Interviewer: The target is a Bet v I/Major latex protein domain-containing protein from Pentapetalae.

Target sequence: MGVVSYNYESTSPFAPARLFKAFVLEADKAWPIAAPRAIKSIEVEANPGPGSIVKINFVEGLPFQYMKHHIGGHDENKFSYSYSLTEGGPLGDKLEKINYENKFEVAVGGGSVCKSTD

Starting nanobody, numbered sequentially: QVQLVESGGGLVQAGGSLRLSCAASGFTSYIFAFYWYRQAPGKEREWVAAIYVRGGRTRYADSVKGRFTISRDNAKNTVYLQMNSLKPEDTAVYYCNVFVYGNPPDINFYWGQGTQVTVSA

Folding the sequences together gives this model.
Amino acid sequence: MGVVSYNYESTSPFAPARLFKAFVLEADKAWPIAAPRAIKSIEVEANPGPGSIVKINFVEGLPFQYMKHHIGGHDENKFSYSYSLTEGGPLGDKLEKINYENKFEVAVGGGSVCKSTD
Amino acid sequence: QVQLVESGGGLVQAGGSLRLSCAASGFTSYIFAFYWYRQAPGKEREWVAAIYVRGGRTRYADSVKGRFTISRDNAKNTVYLQMNSLKPEDTAVYYCNVFVYGNPPDINFYWGQGTQVTVSA
Repeated sequence: MGVVSYNYESTSPFAPARLFKAFVLEADKAWPIAAPRAIKSIEVEANPGPGSIVKINFVEGLPFQYMKHHIGGHDENKFSYSYSLTEGGPLGDKLEKINYENKFEVAVGGGSVCKSTD
Repeated sequence: QVQLVESGGGLVQAGGSLRLSCAASGFTSYIFAFYWYRQAPGKEREWVAAIYVRGGRTRYADSVKGRFTISRDNAKNTVYLQMNSLKPEDTAVYYCNVFVYGNPPDINFYWGQGTQVTVSA
């Protein structure tokens, strides 16, 4: 059945390679630092890379305790990556998987645009 | 800066209705979902309703199903809670909550300051 796809963009002053390294390759260190009022810790439940499960633990007092990403893959040359939200978070039901395709691109005037499709 | 402003609270008799609003401004990141929570005196904050930006799907706590309706104005990033058939146990401070979820640096939760709803017998 047809799936409605949503596109959105955001911007950053940092270069695409820097964003990719920090938030895709070194997510376990970078995410808690970038969002300390929301993210307590990141756990990788399988071997790093495609097929791994990344668990995002939220700080106490937030609407959810955790969510899980099933890593689809990433391309370090194109600064692109994919994952599925499969468990936890705002959906709370594994029947409501959301697939994300993301990339970081050079922005006009410098920095990056972060493009996401789900 | 990011702001969430609730409004529409007040005093109402049991059986009455109120409509709460939550205006979200200053967001440069993608909003994933809007939530309403409430906190009665001496109780923990509890979830009431959710609306997901993707697809517009809504969810409700069992205690409010059939009486409360969450809706959103896409153009304004404003969320509403229509509360009908109000009961004294609905008395609480009602909070708007926004979940931002996108690329890793854009994961966050934002809370409003709340609006008081008092339902008299």

Designer: All structures here are computer models, and the binding outcomes are predictions drawn from them.

Interviewer: How does Y35W with I107E fare?

Designer: It underperforms the starting design, our reference, in silico. Binder Tyr35 originally lies against target Phe64, and Ile107 against target Trp31 and Ile39. Charge beside those hydrophobic residues may be costly, but the mutant has no reliable pose, and neither mutation is isolated.

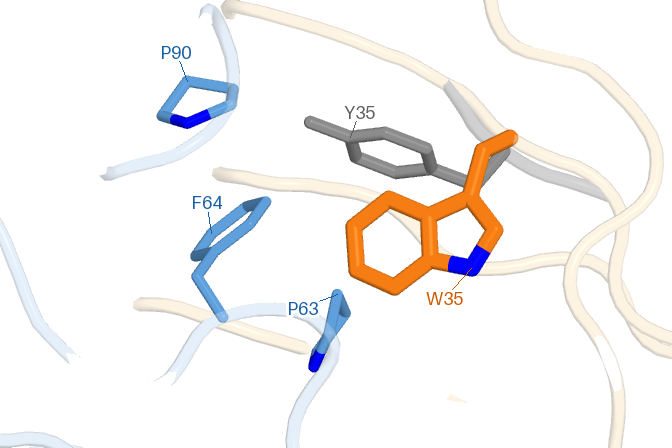
Y35W, overlaid on the earlier pose, near target Pro63 and Phe64, with the old side chain gray, the new orange and target residues blue. Only one of the repeated predictions is pictured each time, with dashes for its possible hydrogen bonds; the description keeps to bonds found in a majority of the models.

Interviewer: And I107Y alone?

Designer: The predicted effect is negative. Again the model is too uncertain to give contacts, though tyrosine may be too large for this CDR3 site beside target Trp31 and Ile39.

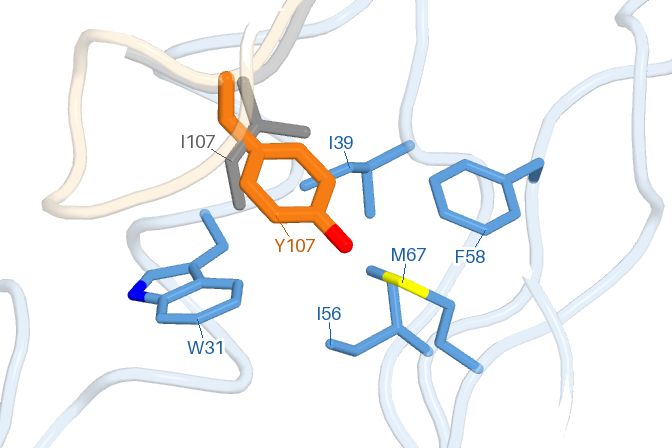
I107Y with target Trp31, Ile39 and Phe58.

Interviewer: What about Y30S with Y52E?

Designer: The predicted effect is neutral, so the reference stays. In CDR1, Ser30 still meets target Tyr8. In CDR2, Glu52 only grazes target Pro90, losing tyrosine's packing and hydrogen bond to that backbone. Binder Ile107 gains target Phe58, which might compensate.

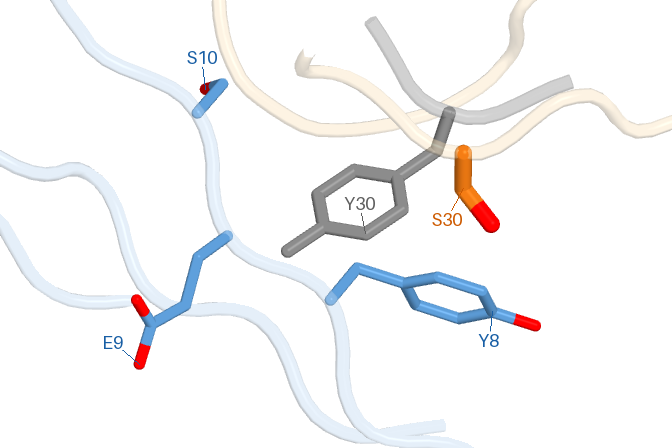
Y30S with target Tyr8, Glu9 and Ser10.

Interviewer: What does N108D do?

Designer: It outperforms the reference by a wide margin in silico and replaces it. In CDR3, Asn108 only brushes target Arg37 and Ala38, whereas Asp108 settles against target Ala35. Negative charge near Arg37 might help, but no salt bridge appears, and the contacts hardly explain so large a gain.

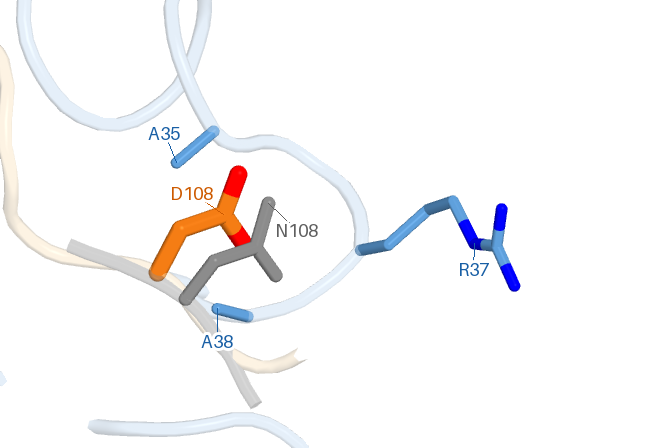
N108D with target Ala35, Arg37 and Ala38.

Interviewer: Next, Y35P with Y101V?

Designer: The predicted effect is strongly negative. Binder Tyr101 rests against target Met67, His69, Leu85 and Tyr100 and hydrogen-bonds to His69. The shorter valine merely skims target Tyr8 and Tyr83. Binder position 35 shifts from target Pro63 to Phe64 and Pro90, and proline may strain its strand. Either could hurt, despite a new salt bridge from binder Arg57 to target Glu96.

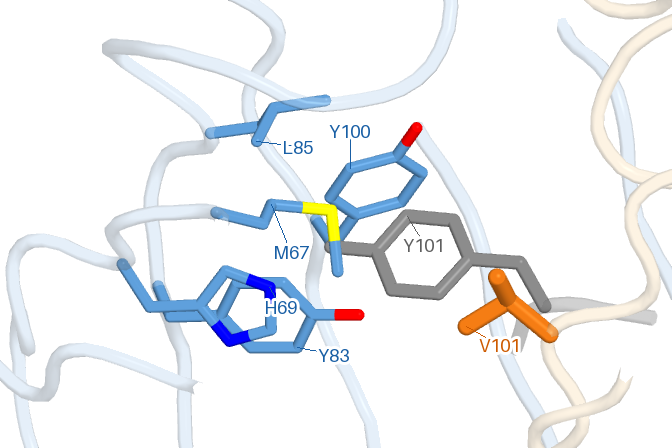
Y101V with target Met67, His69, Leu85 and Tyr100.

Interviewer: How about G102F?

Designer: This mutant underperforms in silico. The ring reaches target Tyr8 and Ser116, but glycine's backbone hydrogen bond to target Tyr83 disappears, and binder Phe99 trades target Pro90 for Phe58. The bulk probably displaces the loop.

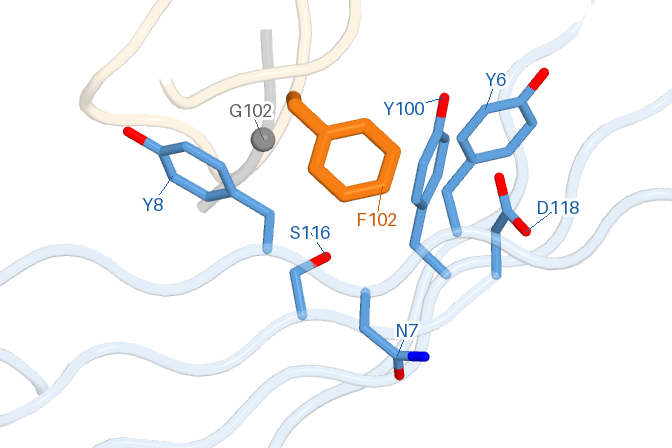
G102F with target Tyr8, Tyr100 and Ser116.

Interviewer: And P105Y with D108Y?

Designer: Together they have a large negative predicted effect. Binder Tyr105 keeps proline's contact with target Phe23, adds Phe104 and hydrogen-bonds to Ser10. However, Tyr108 gives up target Ala35 and scarcely reaches Ala34, while binder Asn103 loses its hydrogen bond to target Tyr81. Removing the favorable aspartate may contribute, as may loosening the loop.

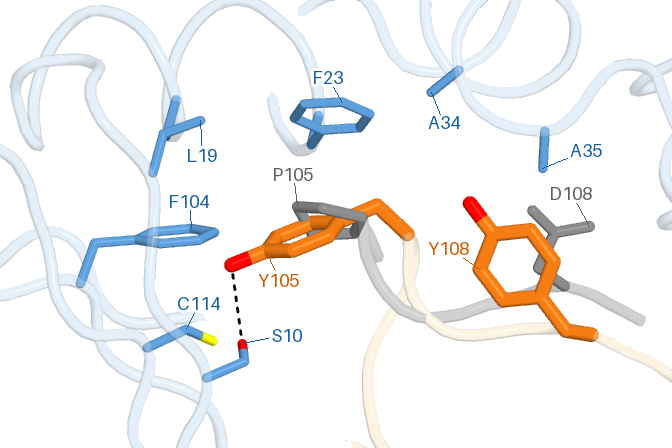
P105Y and D108Y with target Ser10, Phe23, Ala35 and Phe104.

Interviewer: What happens with S29T and R54S?

Designer: The pair underperforms badly in silico, with no dependable pose. Binder Ser29 has no stable target contact to lose, whereas Arg54 lies along target Tyr6 and Ile98 and forms a salt bridge with Asp118. Serine lacks that reach and charge, making R54S the likelier cause, though it is not isolated.

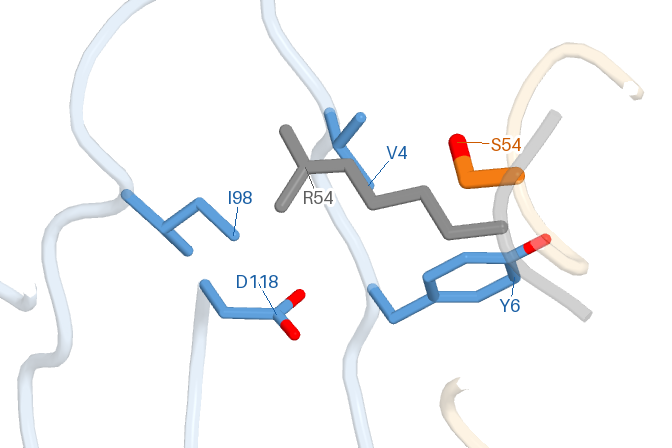
R54S with target Tyr6, Ile98 and Asp118.

Interviewer: What about F109N?

Designer: Its predicted effect is negative. Binder Phe109 nestles among target Ala38, Phe58, Leu62, Pro63 and Phe64, and asparagine retains only Leu62. A small polar group seems a poor filler for this hydrophobic site, even with minor gains elsewhere in CDR3.

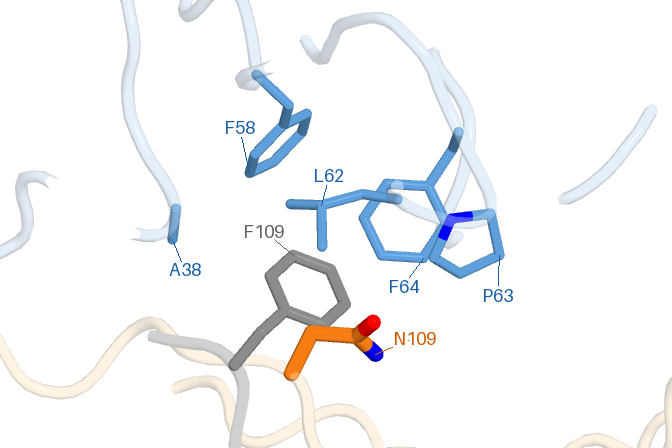
F109N with target Ala38, Phe58, Leu62, Pro63 and Phe64.

Interviewer: And Y35M?

Designer: It underperforms the reference in silico. Binder Tyr35 sits against target Pro63, which methionine hardly reaches. A flat ring probably suits the proline better than a flexible chain does.

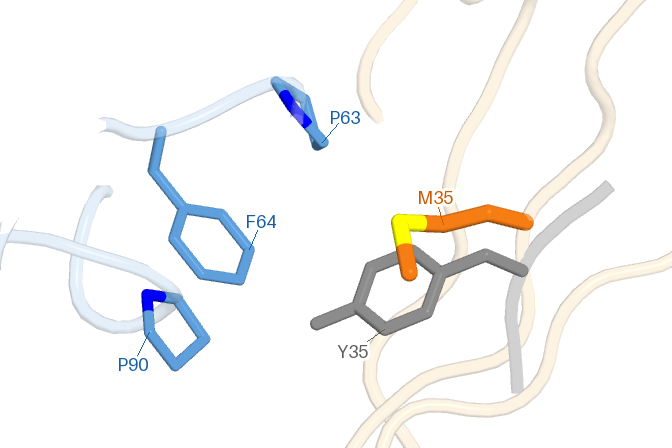
Y35M with target Pro63, Phe64 and Pro90.

Interviewer: How does Y30Q compare?

Designer: The predicted effect is negative. Both binder side chains touch target Tyr8, so the contacts do not explain it. Serine was tolerated here alongside Y52E in an earlier background, so I cannot conclude that a ring is essential.

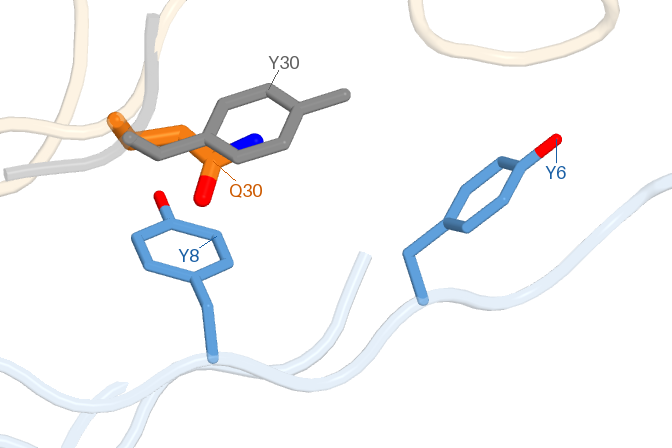
Y30Q with target Tyr6 and Tyr8.

Interviewer: What about G102P?

Designer: This mutant outperforms in silico and becomes the reference. Proline keeps the backbone hydrogen bond to target Tyr83 while adding contact with target Tyr8 and Tyr100. Unlike phenylalanine, it apparently fills space without disturbing the backbone, and may stiffen the loop. Binder Thr28, Phe32 and Arg57 also gain contacts, with target Thr11, Tyr8 and Pro90 respectively.

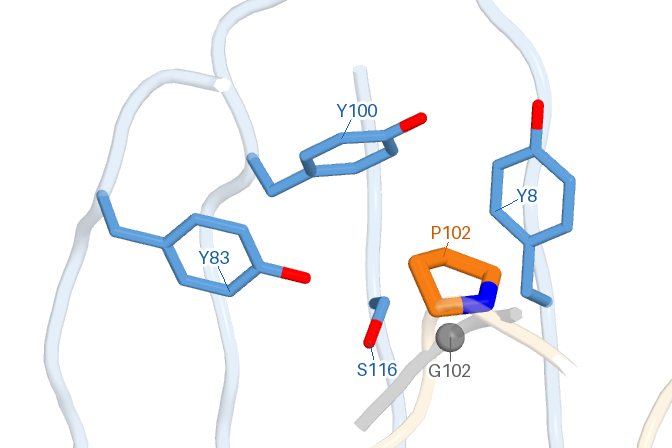
G102P with target Tyr8, Tyr83 and Tyr100.

Interviewer: Next, N103S with F109W?

Designer: In silico, it underperforms by a long way. Binder Asn103 hydrogen-bonds to target Ser116 and the backbones of Tyr8, Glu9 and Cys114, and the shorter serine makes none of those bonds. Trp109 retains most of phenylalanine's partners but loses target Phe58. Binder Thr28, Phe32 and Tyr37 shed contacts too, so the cost may be shared.

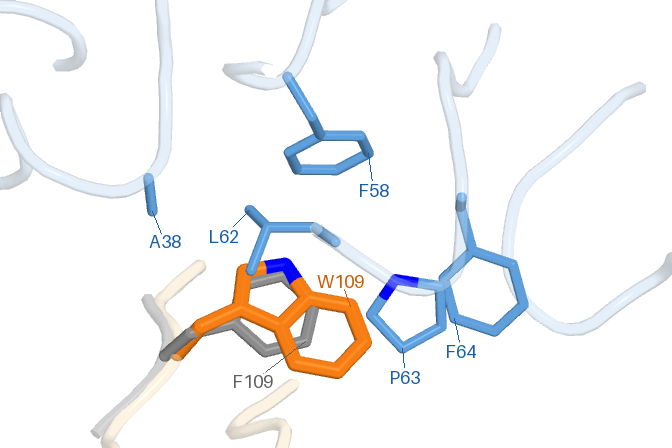
F109W with target Phe58, Leu62, Pro63 and Phe64.

Interviewer: And D106F with I107P?

Designer: The predicted effect is positive, and both enter the reference. Binder position 106 exchanges a hydrogen bond to target Ser10 for packing against target Phe23, Trp31, Ala34 and Ala35, a hydrophobic helical surface suited to phenylalanine. Pro107 keeps target Trp31, Ile39 and Met67 but loses Phe58. The binder's Pro104 backbone now bonds to Ser10, while the recent gains at Thr28, Phe32 and Arg57 lapse. Neither mutation can take sole credit.

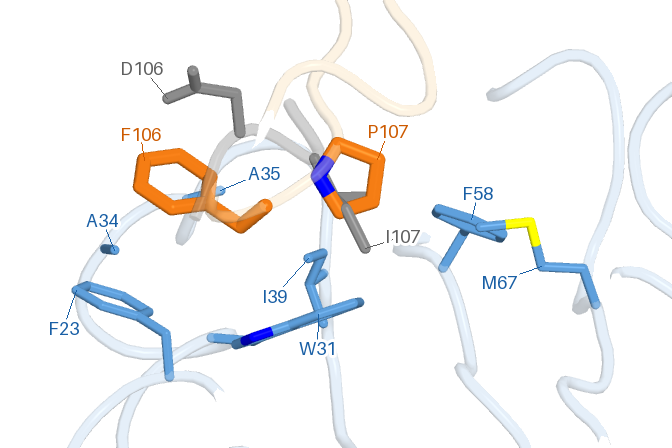
D106F and I107P with target Phe23, Trp31, Ala34, Ile39 and Met67.

Interviewer: How about Y35F with F109R?

Designer: It heavily underperforms in silico, and its placement is unreliable. Binder position 35, previously against target Pro63, loses only a hydroxyl. Arg109 brings charge to a position surrounded by target Phe58, Leu62 and Phe64, which I suspect matters more.

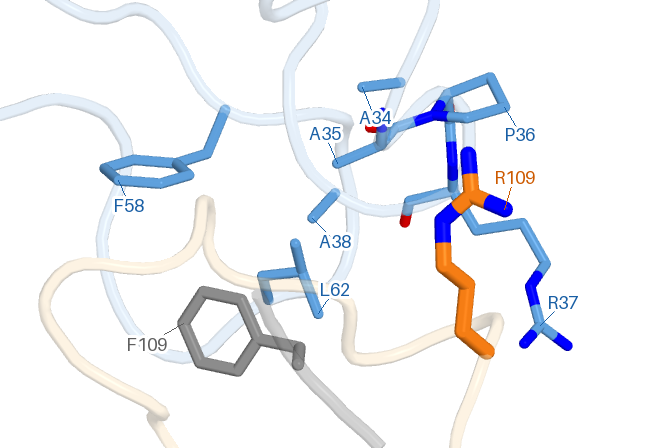
F109R, overlaid on the earlier pose, with target Arg37, Ala38, Phe58 and Leu62.

Interviewer: And P104K with F109W?

Designer: The predicted effect is sharply negative. Binder Pro104 contacts target Cys114 and Ser116 and bonds through its backbone to Ser10, whereas lysine only brushes Ser10. Trp109 again misses target Phe58. Binder Asn103 gains bonds to target Glu9 and Ser10, but Tyr52 and Phe99 lose packing. Lost loop rigidity and tryptophan's bulk are both plausible causes.

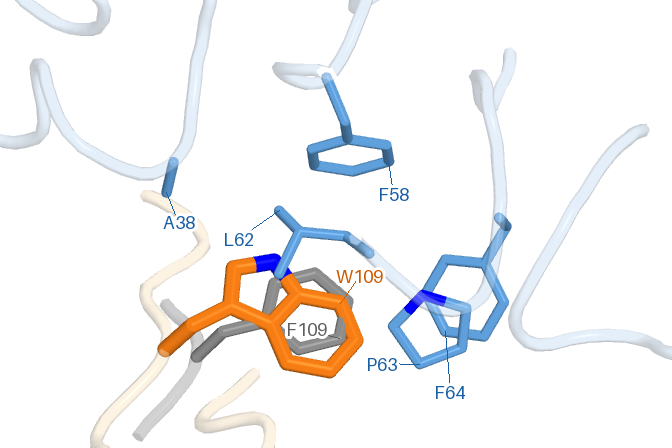
F109W with target Ala38, Phe58, Leu62 and Phe64.

Interviewer: Which design comes out best overall?

Designer: The one carrying N108D, G102P, D106F and I107P. It far outperforms the start in silico, and its modeled interface is confident.

Final sequence: QVQLVESGGGLVQAGGSLRLSCAASGFTSYIFAFYWYRQAPGKEREWVAAIYVRGGRTRYADSVKGRFTISRDNAKNTVYLQMNSLKPEDTAVYYCNVFVYPNPPFPDFYWGQGTQVTVSA

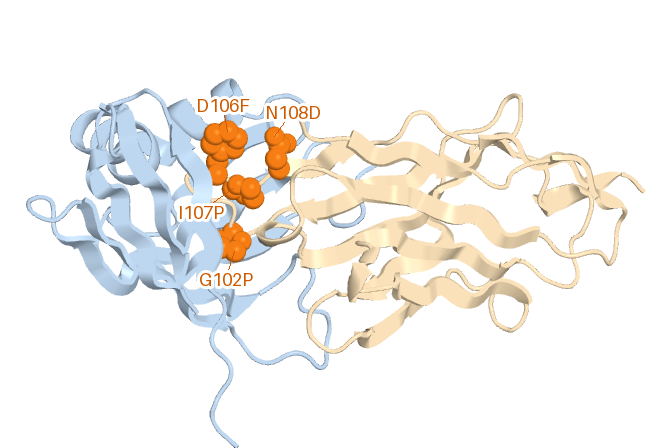
The final complex, with the target pale blue, the binder pale orange and side chains differing from the start as orange spheres.

Interviewer: What does this target want from a binder?

Designer: The predictions favor a largely hydrophobic, proline-rich CDR3. Binder Phe99 and Phe109 cover the region around target Phe58 and Phe64, while Tyr101 combines packing with a hydrogen bond to target His69. Compact prolines at binder positions 102, 104, 105 and 107 likely shape the loop, with Phe106 against the target helices at Phe23 and Trp31. Aspartate is favored at binder position 108, and Asn103 seems worth keeping for its hydrogen-bonding capacity.

Outside CDR3, the models favor binder Tyr35 and Tyr37 against target Pro63, Tyr30 along target Tyr8, and Arg54 paired with target Asp118.

They disfavor large aromatics at binder positions 102 and 107, methionine at 35, glutamine at 30 and a small polar residue at 109. With less certainty, since the mutations came in pairs, they also argue against shortening 54, 101 or 103, introducing charge at 104, 107 or 109, and putting tryptophan at 109.